# Substitutions at the interface of a minibinder and ApaG

The starting design was a 64-residue minibinder that laid its third helix across the strands of its target, protein ApaG, and against an adjoining loop.

Target sequence: MDEQWQELKGLSVQVSEVLYVPTLEAPEEKPHPFVYFVDIINDSDEQVTLHGRKWVVREHNGETTVLEGDGIVGQRPVLPPKDRYSYNSYHVLAGSGTACGAFYGVTDSGRRVFVAIPEFGMAVPDWV

Starting binder: NKKMLEYKLRILLENTDKNSDEYKYIKSLQRKLKRKGSLTRIEEAIVDIKYKQYLERREGIEVG

Predicted complex (target, then binder):
Amino acid sequence: MDEQWQELKGLSVQVSEVLYVPTLEAPEEKPHPFVYFVDIINDSDEQVTLHGRKWVVREHNGETTVLEGDGIVGQRPVLPPKDRYSYNSYHVLAGSGTACGAFYGVTDSGRRVFVAIPEFGMAVPDWV
Amino acid sequence: NKKMLEYKLRILLENTDKNSDEYKYIKSLQRKLKRKGSLTRIEEAIVDIKYKQYLERREGIEVG
Repeated sequence: MDEQWQELKGLSVQVSEVLYVPTLEAPEEKPHPFVYFVDIINDSDEQVTLHGRKWVVREHNGETTVLEGDGIVGQRPVLPPKDRYSYNSYHVLAGSGTACGAFYGVTDSGRRVFVAIPEFGMAVPDWV
Repeated sequence: NKKMLEYKLRILLENTDKNSDEYKYIKSLQRKLKRKGSLTRIEEAIVDIKYKQYLERREGIEVG
């Protein structure tokens, strides 16, 4: 039953900004932090509770990192119909790359739903 | 939102070397928040993420 996730019409994600913020802490092997802003938009007639996420970060050098687990930055947002949830977070990379993924949730009627995170780029600036 | 930002900035300043450039930057944000009542969206995100990184060092919490 874990693989019976369905899309919910009206549930969408947009990534509104992606910023290179080199003053954030990062490990030596992945020294380039990127801050991103996410809007999860529930333009449906159903309430959705989000309880999980999966991120796929692909670096231009061919390395792929998968991040998945319960909650969204420690939260389980409840999105009523016609509402949204916005948050920010970051990824650290060894160089430039892209990210994509999905959020997972359940409607108040008990349906298991997911929403794709549109792919976005994370480019280390030329001056680095 | 303002009260949460004020709290995070206070915790960050208490846990940052007072002689560091990082301390000076965080202090400038605290002064701006006090003077203007708000920070820009980017400044808020920087405060939020620096606080998350502080929590990770203290507790080992993964974010993303």

The binder's Ile49 sat in the middle, among target Leu24, Val35, Ser89 and Tyr90. Binder Ile42, Ala45 and Ile46 extended this largely nonpolar patch over target Leu19, Phe37 and Val21. Salt bridges flanked it, from binder Arg41 to target Glu17 and from binder Arg57 to target Glu25.

All structures and binding outcomes here were computed from models, and none was measured. Each variant was made from and compared with the best design so far, called the reference. Substitutions always refer to the binder.

## Arg41Ile, Ile46Phe and Ile49His

The predicted effect of Arg41Ile, Ile46Phe and Ile49His on binding was negative. The variant could not be placed reliably, so its contacts were unknown. Removing the charge that paired with target Glu17, crowding target Val21 or putting a polar ring in the central patch could each have contributed. The starting design remained the reference.

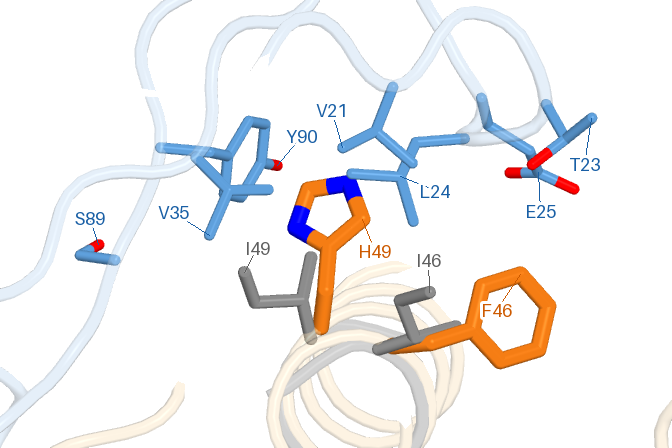
Ile49His and Ile46Phe overlaid on the earlier pose near target Val21, Leu24, Val35 and Tyr90, with old side chains gray, new ones orange and target residues blue. Here and below, any dashes link polar atoms that lie close in one sampled model; the text counts only contacts that most of the models share.

## Lys50Gln

With Lys50Gln, the binder was predicted to hold the target less firmly. The lysine, on helix 3, had rested against target Leu24. Its long hydrocarbon stem may suit that neighbor better than a shorter amide, but there was no trustworthy pose to check this against. Lysine stayed.

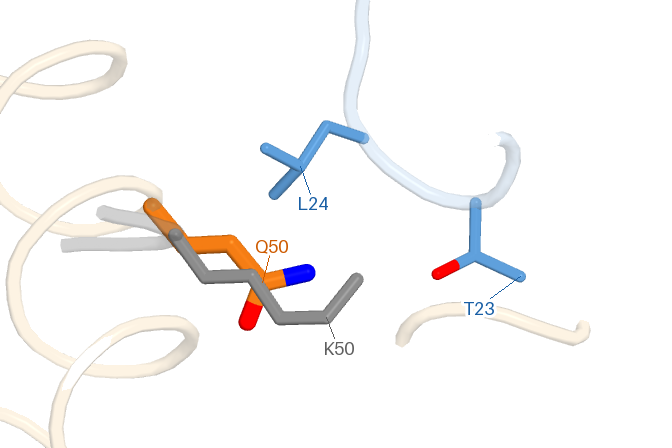
Lys50Gln beside target Thr23 and Leu24.

## Gly64Gln

According to the prediction, Gly64Gln made the binder better at holding the target. The terminal glycine had only grazed the surface, whereas glutamine lay against target Tyr90 and hydrogen-bonded through its backbone to target Arg53. Binder Glu62 also gained a salt bridge to that arginine, and the backbone of binder Val63 bonded to target Ser89. Replacing a flexible glycine probably helped the whole tail settle. This variant became the reference.

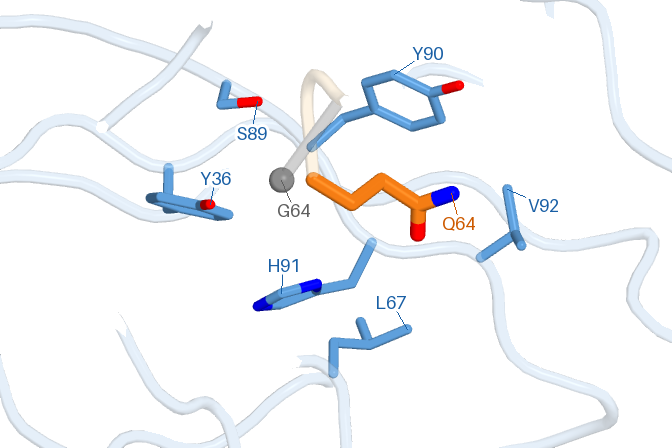
Gly64Gln near target Leu67, Tyr90, His91 and Val92.

## Lys50Leu, Glu62His and Val63Ala

The complex bearing Lys50Leu, Glu62His and Val63Ala was expected to be looser than the reference. Binder Lys50 had been making only light contact, but Glu62 had paired with target Arg53 and Val63 had covered target Val73 and Tyr90. A weakened tail was one possible cause, though no dependable pose emerged. The substitutions were dropped.

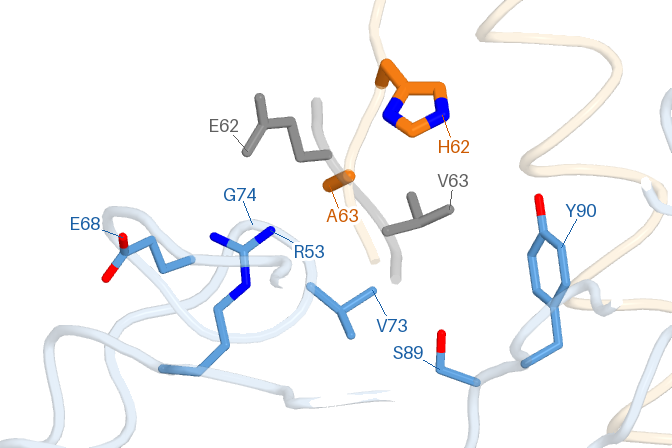
Val63Ala and Glu62His near target Arg53, Val73 and Tyr90.

## Glu22Arg

The computed effect of Glu22Arg on binding was neutral. On helix 2, the glutamate had sat near the like charge of target Glu25, and arginine turned this into a close contact and a salt bridge. The contacts did not explain why that brought no benefit, although exposed charge pairs often gain little over contact with water. The reference was unchanged.

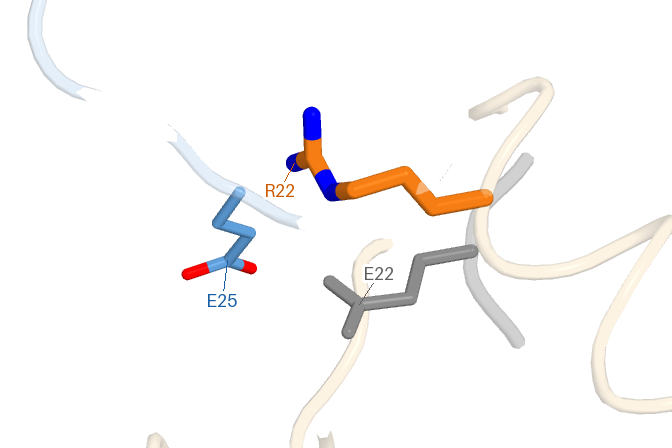
Glu22Arg opposite target Glu25.

## Ile46Glu and Asp48Leu

With Ile46Glu and Asp48Leu, the modelled binder held the target far less firmly. Binder Ile46 had touched target Val21, and binder Asp48 had hydrogen-bonded to target Asn88. The variant had no reliable pose, but both changes looked mismatched, with a charge facing a nonpolar partner and a hydrocarbon facing a polar one. Neither was kept.

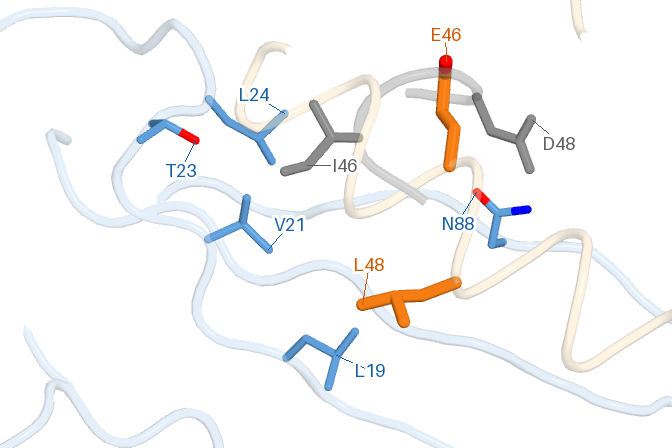
Ile46Glu and Asp48Leu with target Leu19, Val21 and Asn88.

## Lys52Asn and Ile61Val

Lys52Asn and Ile61Val made the binder worse at holding the target, according to the prediction. Binder Lys52 had reached from helix 3 to target Val73 and hydrogen-bonded to target Asn88, while Ile61 in the tail had hardly engaged. Neither replacement kept a steady contact, and the bond from binder Asp48 to target Asn88 also disappeared. Asparagine's shorter reach seemed the likelier cause, but it was not tested alone. The reference stood.

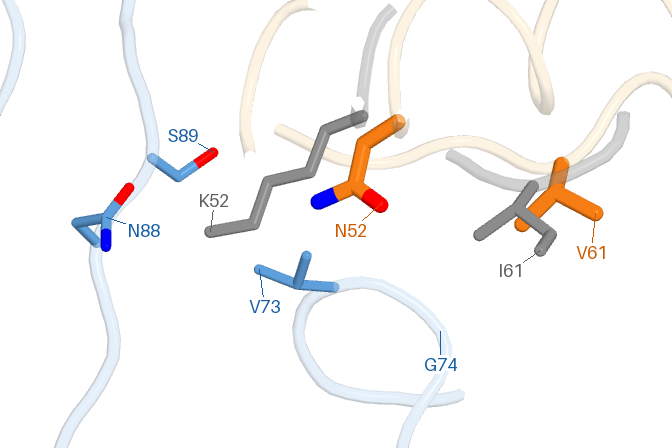
Lys52Asn and Ile61Val near target Val73, Gly74 and Asn88.

## Ile46Val and Glu62Asp

The complex with Ile46Val and Glu62Asp was predicted to be about as tight as the reference. Aspartate preserved the salt bridge to target Arg53. Valine gave up most of the contact with target Val21, while binder Lys50 gained a hydrogen bond to the backbone of target Thr23. Keeping the chemistry of both side chains may have made their shortening tolerable, but neither was carried forward.

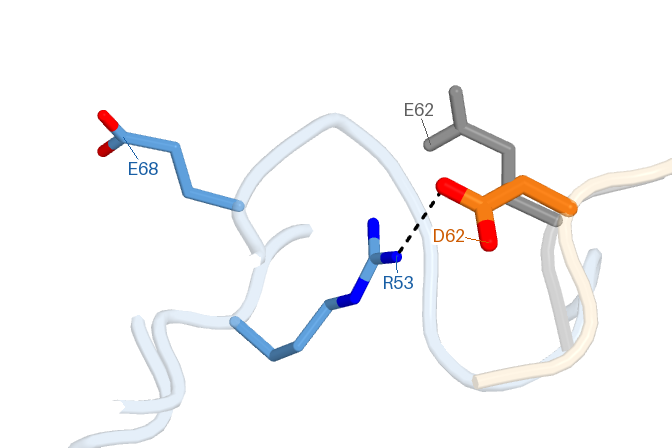
Glu62Asp beside target Arg53 and Glu68.

## Glu22Asn and Gln53Met

Together, Glu22Asn and Gln53Met had a positive effect on predicted binding. Asparagine removed the like charge near target Glu25 while scarcely contacting it. Methionine, on helix 3, gave up hydrogen bonds to target Tyr90 and the target Glu25 backbone, and nestled against target Leu24 and Tyr90. Binder Lys50 and Gln64 also picked up contacts with target Leu24 and Leu67, respectively.

A flexible nonpolar side chain suits a site between a leucine and an aromatic ring. Since Glu22Arg had relieved the repulsion without benefit, packing was a plausible explanation, though neither substitution was isolated. Both entered the reference.

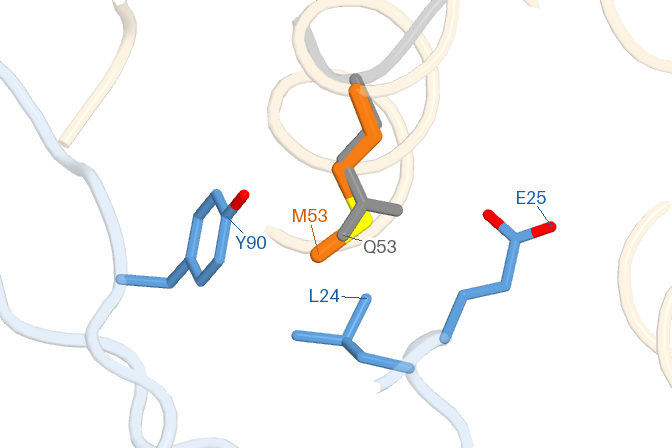
Gln53Met among target Leu24, Glu25 and Tyr90.

## Ala45Ser, Ile46Val and Ile49Ser

With Ala45Ser, Ile46Val and Ile49Ser, the binder was expected to grip the target much less firmly. The original residues had covered target Phe37, Val21 and the patch around Leu24, Val35 and Tyr90. No convincing pose was found. Ile46Val had been tolerated earlier, so suspicion fell on the small polar serines, especially the one replacing the central isoleucine. The variant was discarded.

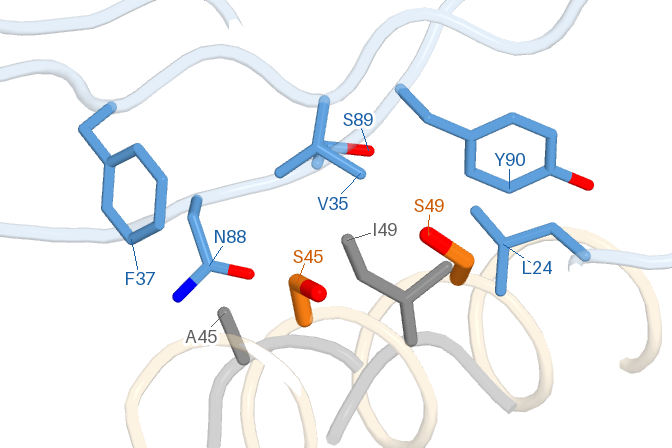
Ile49Ser and Ala45Ser over target Leu24, Val35, Phe37 and Tyr90.

## Ile46Glu, Lys50Thr and Glu56Met

In the prediction, Ile46Glu, Lys50Thr and Glu56Met made the binder far worse at holding the target. A charge again replaced the partner of target Val21. Threonine lacked lysine's reach toward target Thr23 and Leu24, and methionine could not reproduce glutamate's hydrogen bond to target Tyr90. The pose was uncertain and these possible costs could not be separated. None of the substitutions was retained.

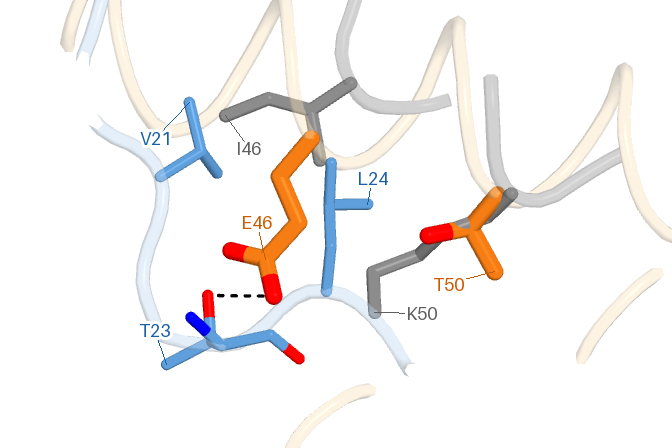
Ile46Glu and Lys50Thr near target Val21, Thr23 and Leu24.

## Arg41Ile, Met53Lys and Glu56Phe

The complex bearing Arg41Ile, Met53Lys and Glu56Phe was computed to be much looser than the reference. These changes removed the polar partners of target Glu17 and Tyr90, and put a charge where methionine had met target Leu24 and Tyr90. Any of them might have hurt, and the variant's placement was too doubtful to say more. The reference was kept.

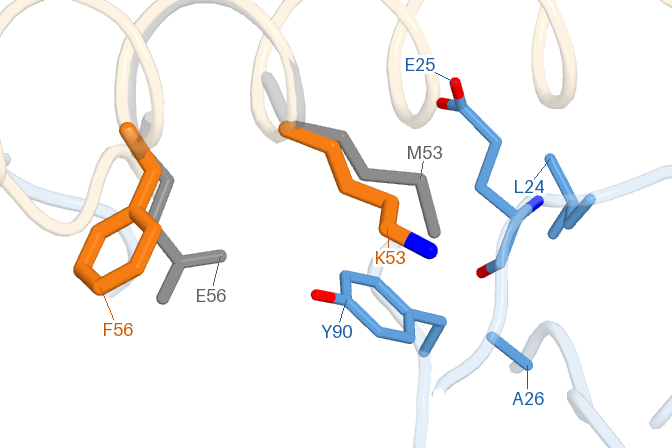
Met53Lys and Glu56Phe overlaid on the earlier pose near target Leu24, Glu25 and Tyr90.

## Tyr25Glu, Ala45Pro and Glu62Trp

The predicted effect of Tyr25Glu, Ala45Pro and Glu62Trp was strongly positive. On helix 2, tyrosine had only brushed target Thr23, whereas glutamate lay against it and formed a hydrogen bond. Proline kept alanine's contact with target Phe37 and added target Asn88. Tryptophan traded the tail's salt bridge for packing against target Pro27 and Tyr90, whose rings suit a broad aromatic partner.

Binder Asn22 now touched target Thr23 and hydrogen-bonded to target Glu25. Meanwhile, binder Arg41 left target Phe37, and binder Lys52 lost its bonds to target Asn88. Fuller engagement of the target loop may have outweighed those losses, but no single substitution could be credited. All three joined the reference.

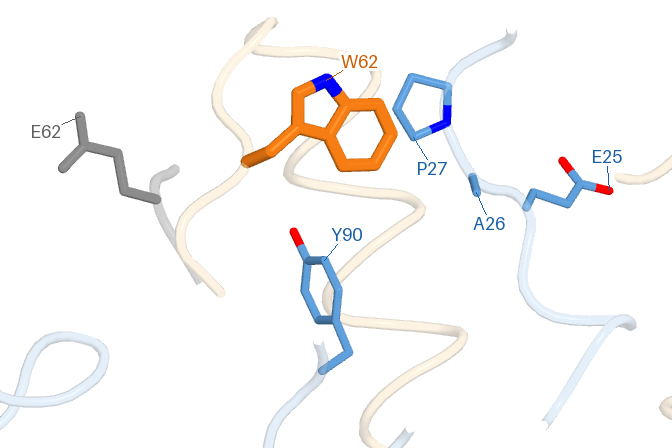
Glu62Trp near target Ala26, Pro27 and Tyr90, with the old binder overlaid on the new pose.

## Asn22Gln and Glu25Asp

With Asn22Gln and Glu25Asp, the binder's predicted hold was less firm. The longer glutamine still touched target Glu25 but no longer hydrogen-bonded to it, and the shorter aspartate hardly reached target Thr23. New contacts elsewhere, including a salt bridge from binder Arg57 to target Glu25, apparently did not compensate. Both functional groups were conserved, which suggested that length mattered here. The pair was rejected.

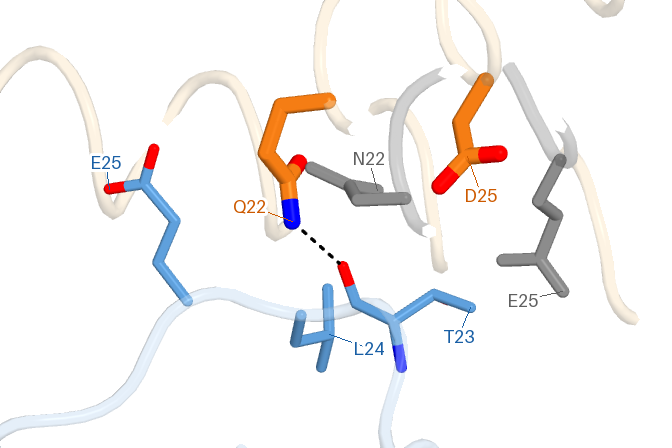
Asn22Gln and Glu25Asp facing target Thr23, Leu24 and Glu25.

## Arg57Glu

According to the prediction, Arg57Glu alone made the binder much worse at holding the target. Arginine had hydrogen-bonded to the backbone of target Glu25 and Ala26. Glutamate could not donate such bonds and brought a like charge near target Glu25, which together probably explained the loss. Binder Asn22 and Met53 also lost touch with target Thr23 and Ala26, respectively. Arginine was retained.

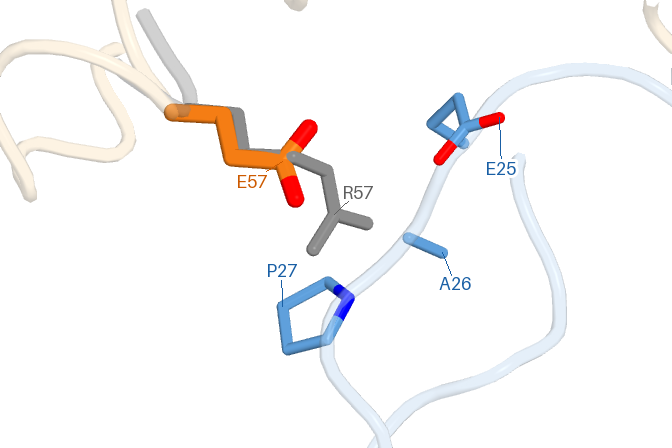
Arg57Glu beside target Glu25, Ala26 and Pro27.

## Asn22Met

The complex with Asn22Met was expected to be far looser than the reference. Methionine only skimmed target Thr23 and Glu25, losing asparagine's packing and hydrogen bond. Binder Lys50 also lost a bond to target Thr23, although other binder residues gained contacts with target Glu25. As the glutamine variant had hinted, this pose seemed to favor a short amide here. Asparagine stayed.

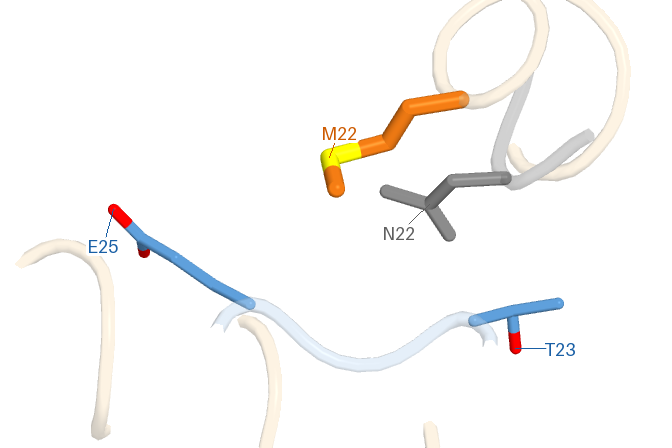
Asn22Met near target Thr23 and Glu25.

## The final design and what ApaG wants from a binder

The best design came from the Tyr25Glu, Ala45Pro and Glu62Trp variant, which also carried Gly64Gln, Glu22Asn and Gln53Met. Its predicted binding was far better than the starting design's, and its interface was modelled with confidence.

Final binder: NKKMLEYKLRILLENTDKNSDNYKEIKSLQRKLKRKGSLTRIEEPIVDIKYKMYLERREGIWVQ

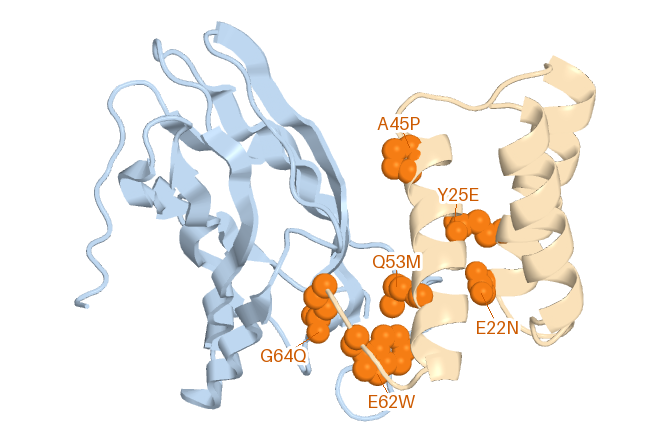
The whole final complex, with the target pale blue, the binder pale orange and side chains that differ from the start as orange spheres.

The predictions favored a nonpolar face on helix 3, with binder Ile42, Pro45, Ile46, Ile49 and Met53 covering target Leu19, Val21, Leu24, Val35, Phe37 and Tyr90. At its edges, binder Arg41 paired with target Glu17 and binder Glu56 bonded to target Tyr90. They also favored a tail that packed around that tyrosine, with an aromatic residue at binder position 62 and glutamine rather than glycine at 64.

Along the target loop from Thr23 to Ala26, the models preferred hydrogen-bonding partners of suitable length: binder Asn22, Glu25, Lys50 and Arg57. Single substitutions supported the choices at binder positions 22, 50, 57 and 64, while the rest depended on grouped changes or contacts alone. The clearest things to avoid were an acid at 57 and methionine at 22. With less certainty, the predictions also disfavored charged or polar residues at 46 and 49, a charge at 53, a shortened side chain at 52, and nonpolar replacements at 41, 48 and 56.